Sequence edits in a minibinder against a MoaD/ThiS family protein

Our target is a MoaD/ThiS family protein from Thermoprotei: MKVKVVFLHRAADLVPPDKRNVELELPDNATLKDLLNVIKEKVSKRIGEGVLKKRLIFNIVVNGLSVASLDHRLSDGDVVMFMTPEMGG

Our starting binder is: QHYSPEFVEIMQIFAEIIARRGFSRTLKAILAAEWREEGSRAFRDVFTRQGRRAGYSEQTIQRIIREVRAAA

Computed backbone of the complex, before any changes:
Amino acid sequence: MKVKVVFLHRAADLVPPDKRNVELELPDNATLKDLLNVIKEKVSKRIGEGVLKKRLIFNIVVNGLSVASLDHRLSDGDVVMFMTPEMGG
Amino acid sequence: QHYSPEFVEIMQIFAEIIARRGFSRTLKAILAAEWREEGSRAFRDVFTRQGRRAGYSEQTIQRIIREVRAAA
Repeated sequence: MKVKVVFLHRAADLVPPDKRNVELELPDNATLKDLLNVIKEKVSKRIGEGVLKKRLIFNIVVNGLSVASLDHRLSDGDVVMFMTPEMGG
Repeated sequence: QHYSPEFVEIMQIFAEIIARRGFSRTLKAILAAEWREEGSRAFRDVFTRQGRRAGYSEQTIQRIIREVRAAA
């Protein structure tokens, strides 16, 4: 399955401009944790590993809804956004 | 009228998410941050264009813009 990953605001500063909006291939039934492993390998080791090890904290938003668990299951065509916590009020 | 390709692409993604999943409180907060960072003219111009492309009525576009402005 394919998902789109977008890094916004201060999170975007942690990736090269050409990787701030990428489409990634995942196994069927992949979770957000699986996505972070692909990000670690193909986008940014710092971000993927940092989030998995809880050294970086982002607001993770899937299709416009905040997600608290890395066990969250993804679907084909999902849009996953990473941004710094508490953007606006 | 020269808007960054990154901004245009992000606004397209937001318009498409809203069309498929609705206009959540989370999306409103994120778009309010875009309004503050990019400015009202850029936001209005680009969101209107992307909303039309996503099939929105003019009434829906203006409602979302009004709500984002109020949250910004």

Every structure and binding effect described here is a computational prediction, not a measurement.

1. We begin with binder isoleucine 17 to phenylalanine. Ile17, in the first helix, rests against the target's Asn63 and Val79. This edit is predicted to render the binder far less potent than the starting design. No reliable pose emerges, which suggests that an aromatic ring is too bulky here.

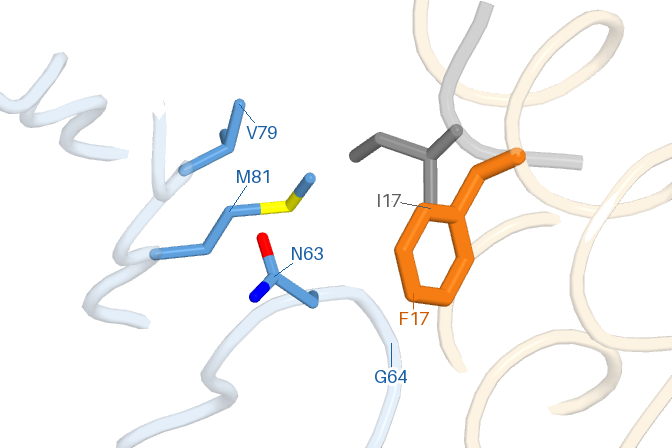
Isoleucine 17 to phenylalanine, with the old side chain gray, the new one orange, and target residues, including Asn63 and Val79, blue. Here and below, any dashes link polar atoms that lie close in one sampled model; some don't hold up in repeat predictions, and the text doesn't count them.

2. Next come arginine 20 to histidine and arginine 21 to methionine, in the same helix. Arg20 grazes target Gly77 and Val79, while Arg21 lies against Asn63. This design's predicted binding underperforms the start. Its placement is uncertain, and removing two positive charges near target Asp78 may contribute.

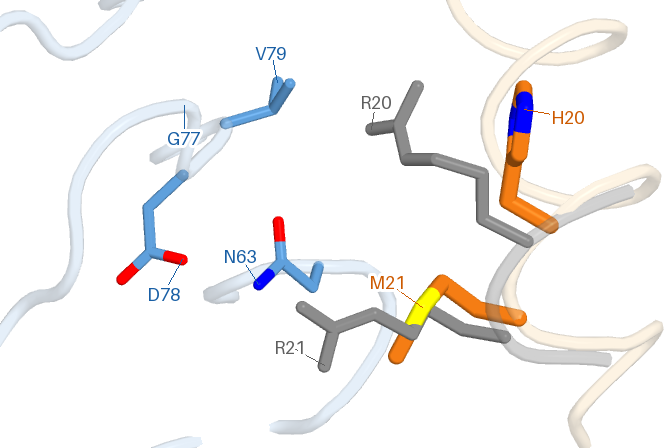
Arginine 20 to histidine and arginine 21 to methionine, with target Asn63, Gly77, Asp78 and Val79.

3. Now take isoleucine 17 to tyrosine with isoleucine 30 to methionine. Ile17 meets target Asn63 and Val79; Ile30, in the second helix, meets Val61 and Met83. The prediction against the start: far weaker. There is no dependable pose, and a ring at 17 is again the suspect, though methionine may share the blame.

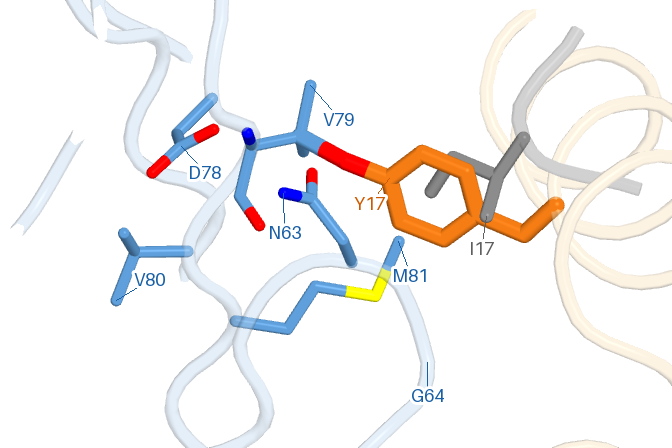
Isoleucine 17 to tyrosine, with target Asn63, Val79 and Met81.

4. In the second helix, we have alanine 29 to methionine and glutamate 34 to phenylalanine. Ala29 makes no lasting contact, and Glu34 hydrogen-bonds to target His9. Following these edits, the binder is expected to bind far more tightly, and both carry forward in the best design so far. Phe34 settles against target Leu8 and Met87, binder Ala33 also reaches Met87, and binder Glu37 takes over bonding to His9. Met29 has no stable partner here, so covering that greasy patch with Phe34 is a plausible reason, but neither edit is tested alone.

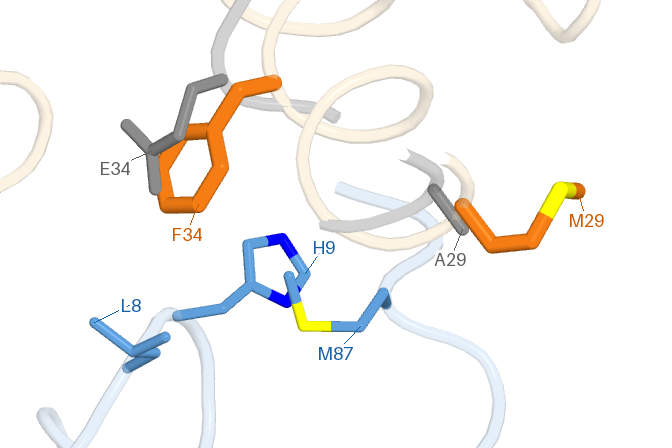
Alanine 29 to methionine and glutamate 34 to phenylalanine, with target Leu8, His9 and Met87.

5. Consider isoleucine 13 to glutamate and arginine 21 to leucine, in the first helix. Ile13 brushes target Val6, Asn21 and Val79, and Arg21 leans on Asn63. Swap these in and the binder ends up far weaker in the prediction. No clear pose forms; perhaps a charge is unwelcome beside those valines.

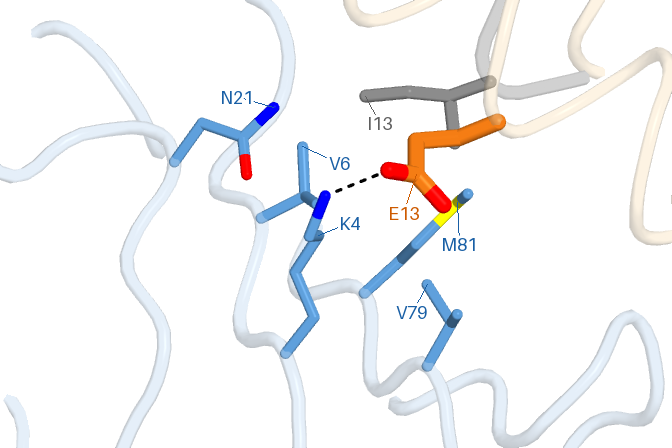
Isoleucine 13 to glutamate, with target Lys4, Val6, Asn21 and Val79.

6. Here are isoleucine 17 to glutamine and arginine 21 to threonine. Both old residues touch target Asn63, and Ile17 also covers Val79. By prediction, these edits may render the binder less potent than the best design so far. Gln17 keeps Asn63 and Thr21 hydrogen-bonds to its backbone, but that probably cannot repay the lost hydrophobic contact with Val79.

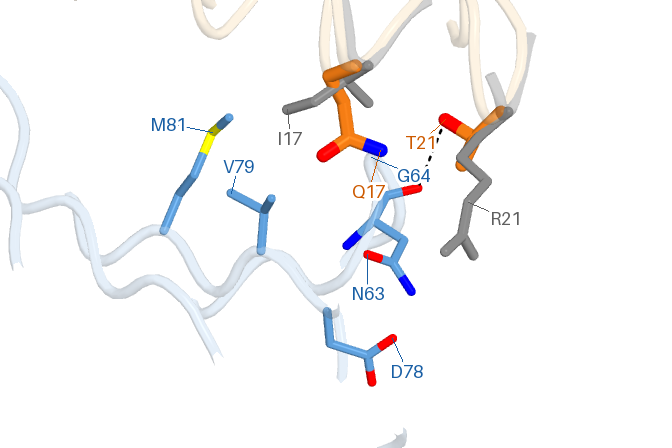
Isoleucine 17 to glutamine and arginine 21 to threonine, with target Asn63, Asp78 and Val79.

7. We turn to isoleucine 17 to alanine and isoleucine 30 to asparagine. Ile17 contacts target Asn63 and Val79, and Ile30 contacts Val61 and Met83. Modelled binding underperforms the best design so far. The binder sits differently, with Ala17 just skimming Asn63, and Asn30 hydrogen-bonding to target Asn59, Ser66 and the Gly64 backbone. Polar bonds seem a poor exchange for hydrophobic packing.

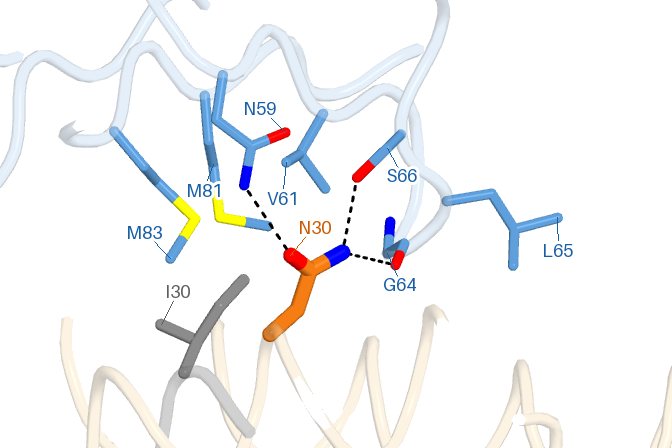
Isoleucine 30 to asparagine, with target Asn59, Val61, Gly64, Ser66 and Met83.

8. The second helix now gets leucine 27 to asparagine and glutamate 37 to asparagine. Leu27 covers target Gly64, and Glu37 hydrogen-bonds to His9. Computed binding versus the best design so far: much weaker. Both asparagines hardly reach the target, and binder Phe34 loses target Met87. These losses apparently outweigh a new hydrogen bond from binder Arg20 to the target's Gly77 backbone.

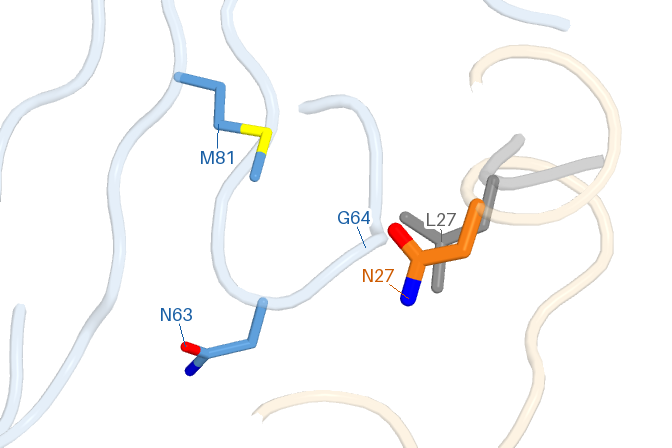
Leucine 27 to asparagine, with target Asn63, Gly64 and Met81.

9. Back in the first helix, take phenylalanine 14 to arginine and arginine 21 to tyrosine. Phe14 presses on target Leu8 and Met81, and Arg21 on Asn63. Following these edits, the binder is predicted to hold far less tightly than the best design so far. It cannot be placed reliably, possibly because Arg14 brings a charge onto a hydrophobic surface.

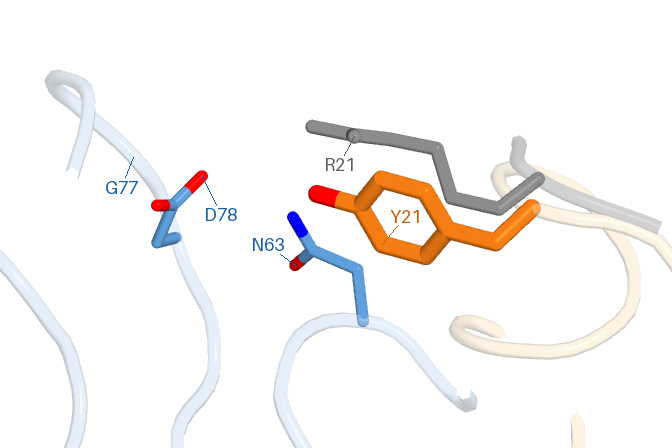
Arginine 21 to tyrosine, laid onto the earlier design's pose, with target Asn63, Gly77 and Asp78.

10. Next are threonine 26 to serine and alanine 33 to arginine, in the second helix. Thr26 touches target Val61 and Gly64, and Ala33 touches Met87. Swap them in and we expect a much weaker binder. Ser26 hydrogen-bonds to the Gly64 backbone, while Arg33 bonds to target His9 and Thr84 and lies against Glu86. However, the Val61 contact goes, binder Ser24 loses its bond to Gly64, and binder Phe34 loses Met87. The new contacts seem to displace more valuable ones.

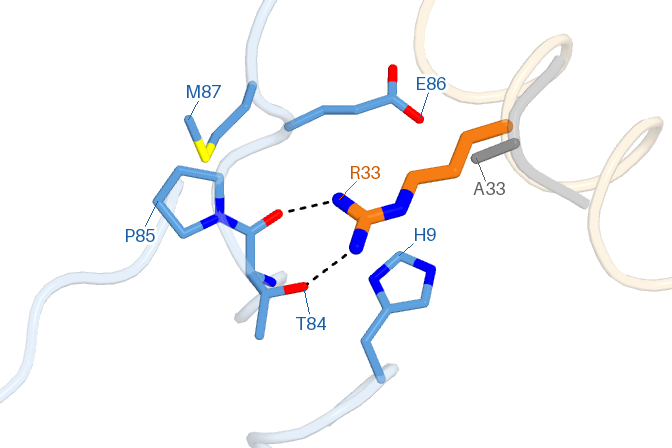
Alanine 33 to arginine, with target His9, Thr84, Glu86 and Met87.

11. Now we pair arginine 21 to asparagine with isoleucine 30 to leucine. Arg21 meets target Asn63, and Ile30 meets Val61 and Met83. These edits are predicted to leave the binder about as potent as the best design so far, and they are not kept. Binder Asn21 retains Asn63 and Leu30 retains Met83, which may be enough.

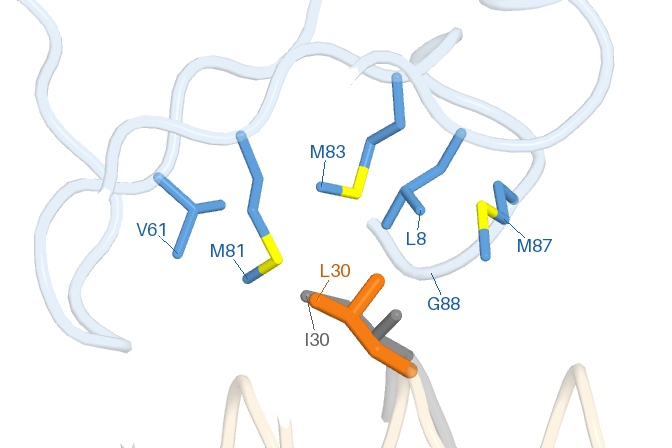
Isoleucine 30 to leucine, with target Val61, Met81 and Met83.

12. Consider isoleucine 13 to leucine and isoleucine 30 to valine. Ile13 grazes target Val6, Asn21 and Val79, while Ile30 sits on Val61 and Met83. This design's computed binding falls short of the best design so far. Leu13 meets target Lys4 and Val6, and Val30 meets Met83 and Met87; these contacts do not readily explain the decline.

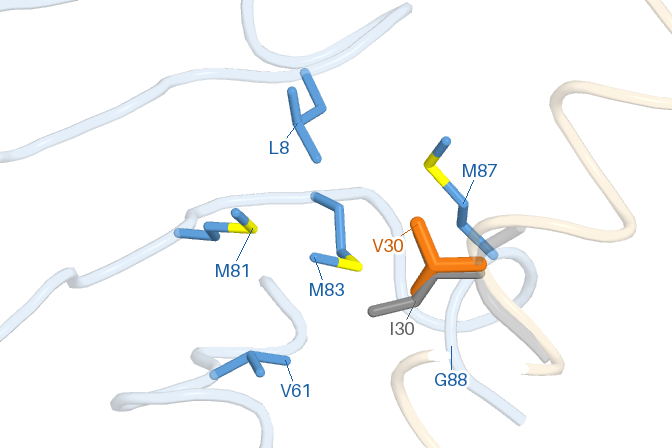
Isoleucine 30 to valine, with target Val61, Met83 and Met87.

13. Then come glutamate 9 to glutamine and tyrosine 56 to isoleucine. Glu9, in the first helix, touches and hydrogen-bonds to target Asn21; Tyr56, in a loop, has no lasting target contact. The prediction against the best design so far: stronger, so both edits carry forward. Gln9 only brushes Asn21 and Ile56 finds no steady partner, so the contacts leave this gain unexplained.

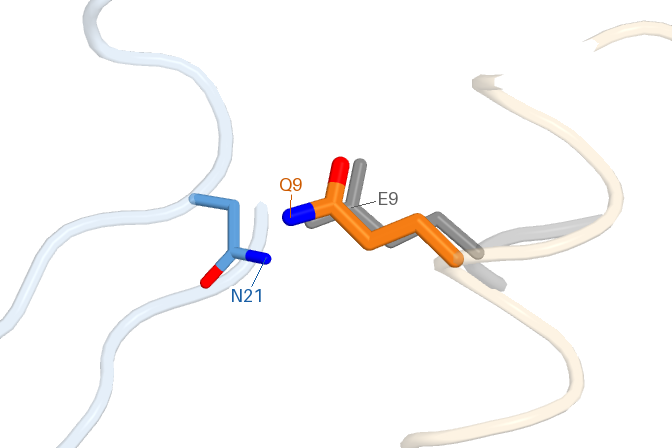
Glutamate 9 to glutamine, with target Asn21.

14. Take serine 24 to glutamine with alanine 33 to tyrosine. Ser24, in the loop between the first two helices, hydrogen-bonds to the target's Gly64 backbone, and Ala33 touches Met87. Following these edits, we expect looser binding than in the best design so far. Gln24 bonds to the target's Asn63 backbone and rests on Gly64 and Leu65. Tyr33 bonds to target His9 while binder Glu37 loses that bond, suggesting that they compete.

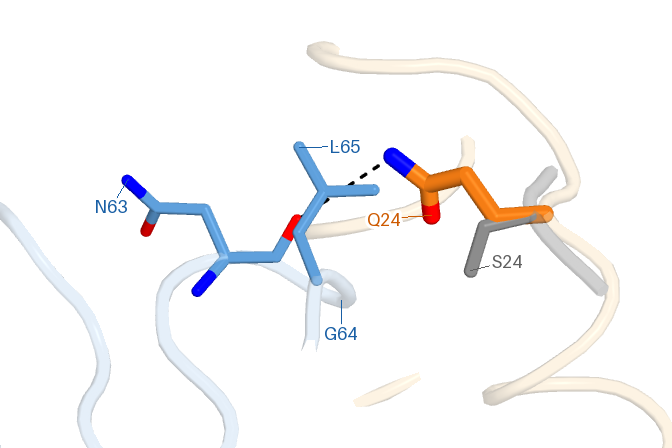
Serine 24 to glutamine, with target Asn63, Gly64 and Leu65.

15. Here is a single edit, phenylalanine 14 to leucine, where the ring lies against target Met81. Swap it in and the binder ends up stronger in the prediction, so it joins the best design so far. Leu14 keeps Met81, and binder Met29 now reaches target Gly88. A smaller hydrophobic side chain may let the helices settle more comfortably.

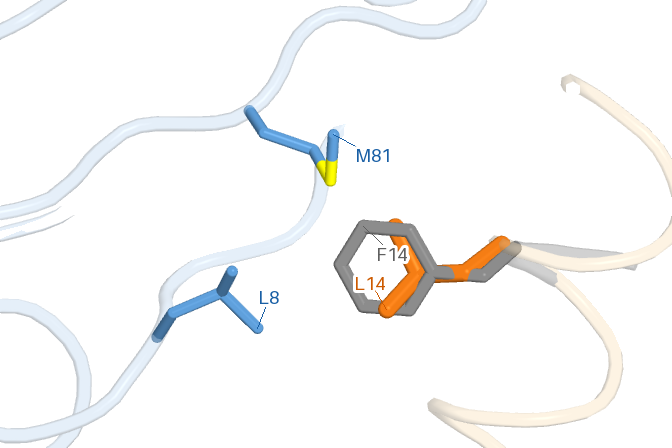
Phenylalanine 14 to leucine, with target Leu8 and Met81.

16. We move to isoleucine 13 to leucine and serine 24 to arginine. Ile13 now rests on target Lys4, and Ser24 bonds to the Gly64 backbone. These edits are predicted to render the binder less potent than the best design so far. Leu13 keeps Lys4, but Arg24 makes no lasting contact, and binder Arg21 loses a salt bridge to target Asp78. Those missing polar links are the likely cost.

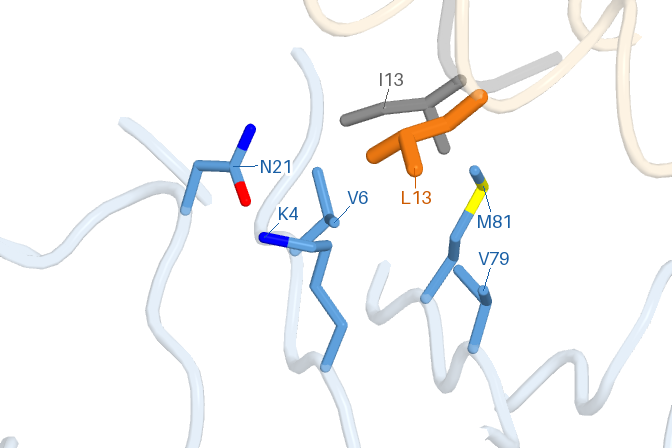
Isoleucine 13 to leucine, with target Lys4, Val6 and Val79.

The best overall is design 15, which carries Gln9, Leu14, Met29, Phe34 and Ile56. Its interface is confidently modelled, and it is predicted to bind far better than the start.

Its sequence is: QHYSPEFVQIMQILAEIIARRGFSRTLKMILAAFWREEGSRAFRDVFTRQGRRAGISEQTIQRIIREVRAAA

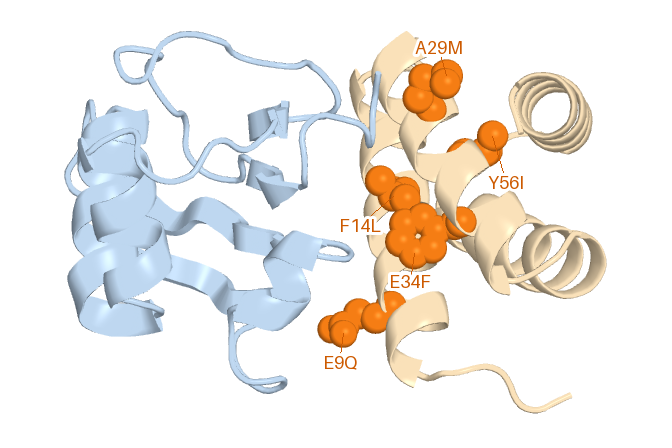
The whole final complex, with the target pale blue, the binder pale orange, and side chains that differ from the start as orange spheres.

So what does this target want? The predictions favor an aliphatic face on the binder's first helix, laid across the target's strands: Ile10 on Leu8, Ile13 on Lys4, Leu14 on Met81 and Ile17 on Val79. From the second helix, they favor Thr26 and Leu27 over target Gly64, isoleucine or perhaps leucine at 30 against Met83, and a small Ala33 against Met87. They also favor the pairing of an aromatic Phe34 over target Leu8 and Met87 with Met29 by the terminal glycines.

Around this core, binder Ser24 bonds to the target's Gly64 backbone, Glu37 to His9, and Arg21 to Asp78, although asparagine appears tolerable at 21.

The clearest thing to avoid is an aromatic ring at binder position 17. With less certainty, because the edits come in pairs, the predictions also disfavor charges at 13 or 14, small or polar replacements at 17, 27 or 30, long side chains at 24 or 33, and a shorter one at 37.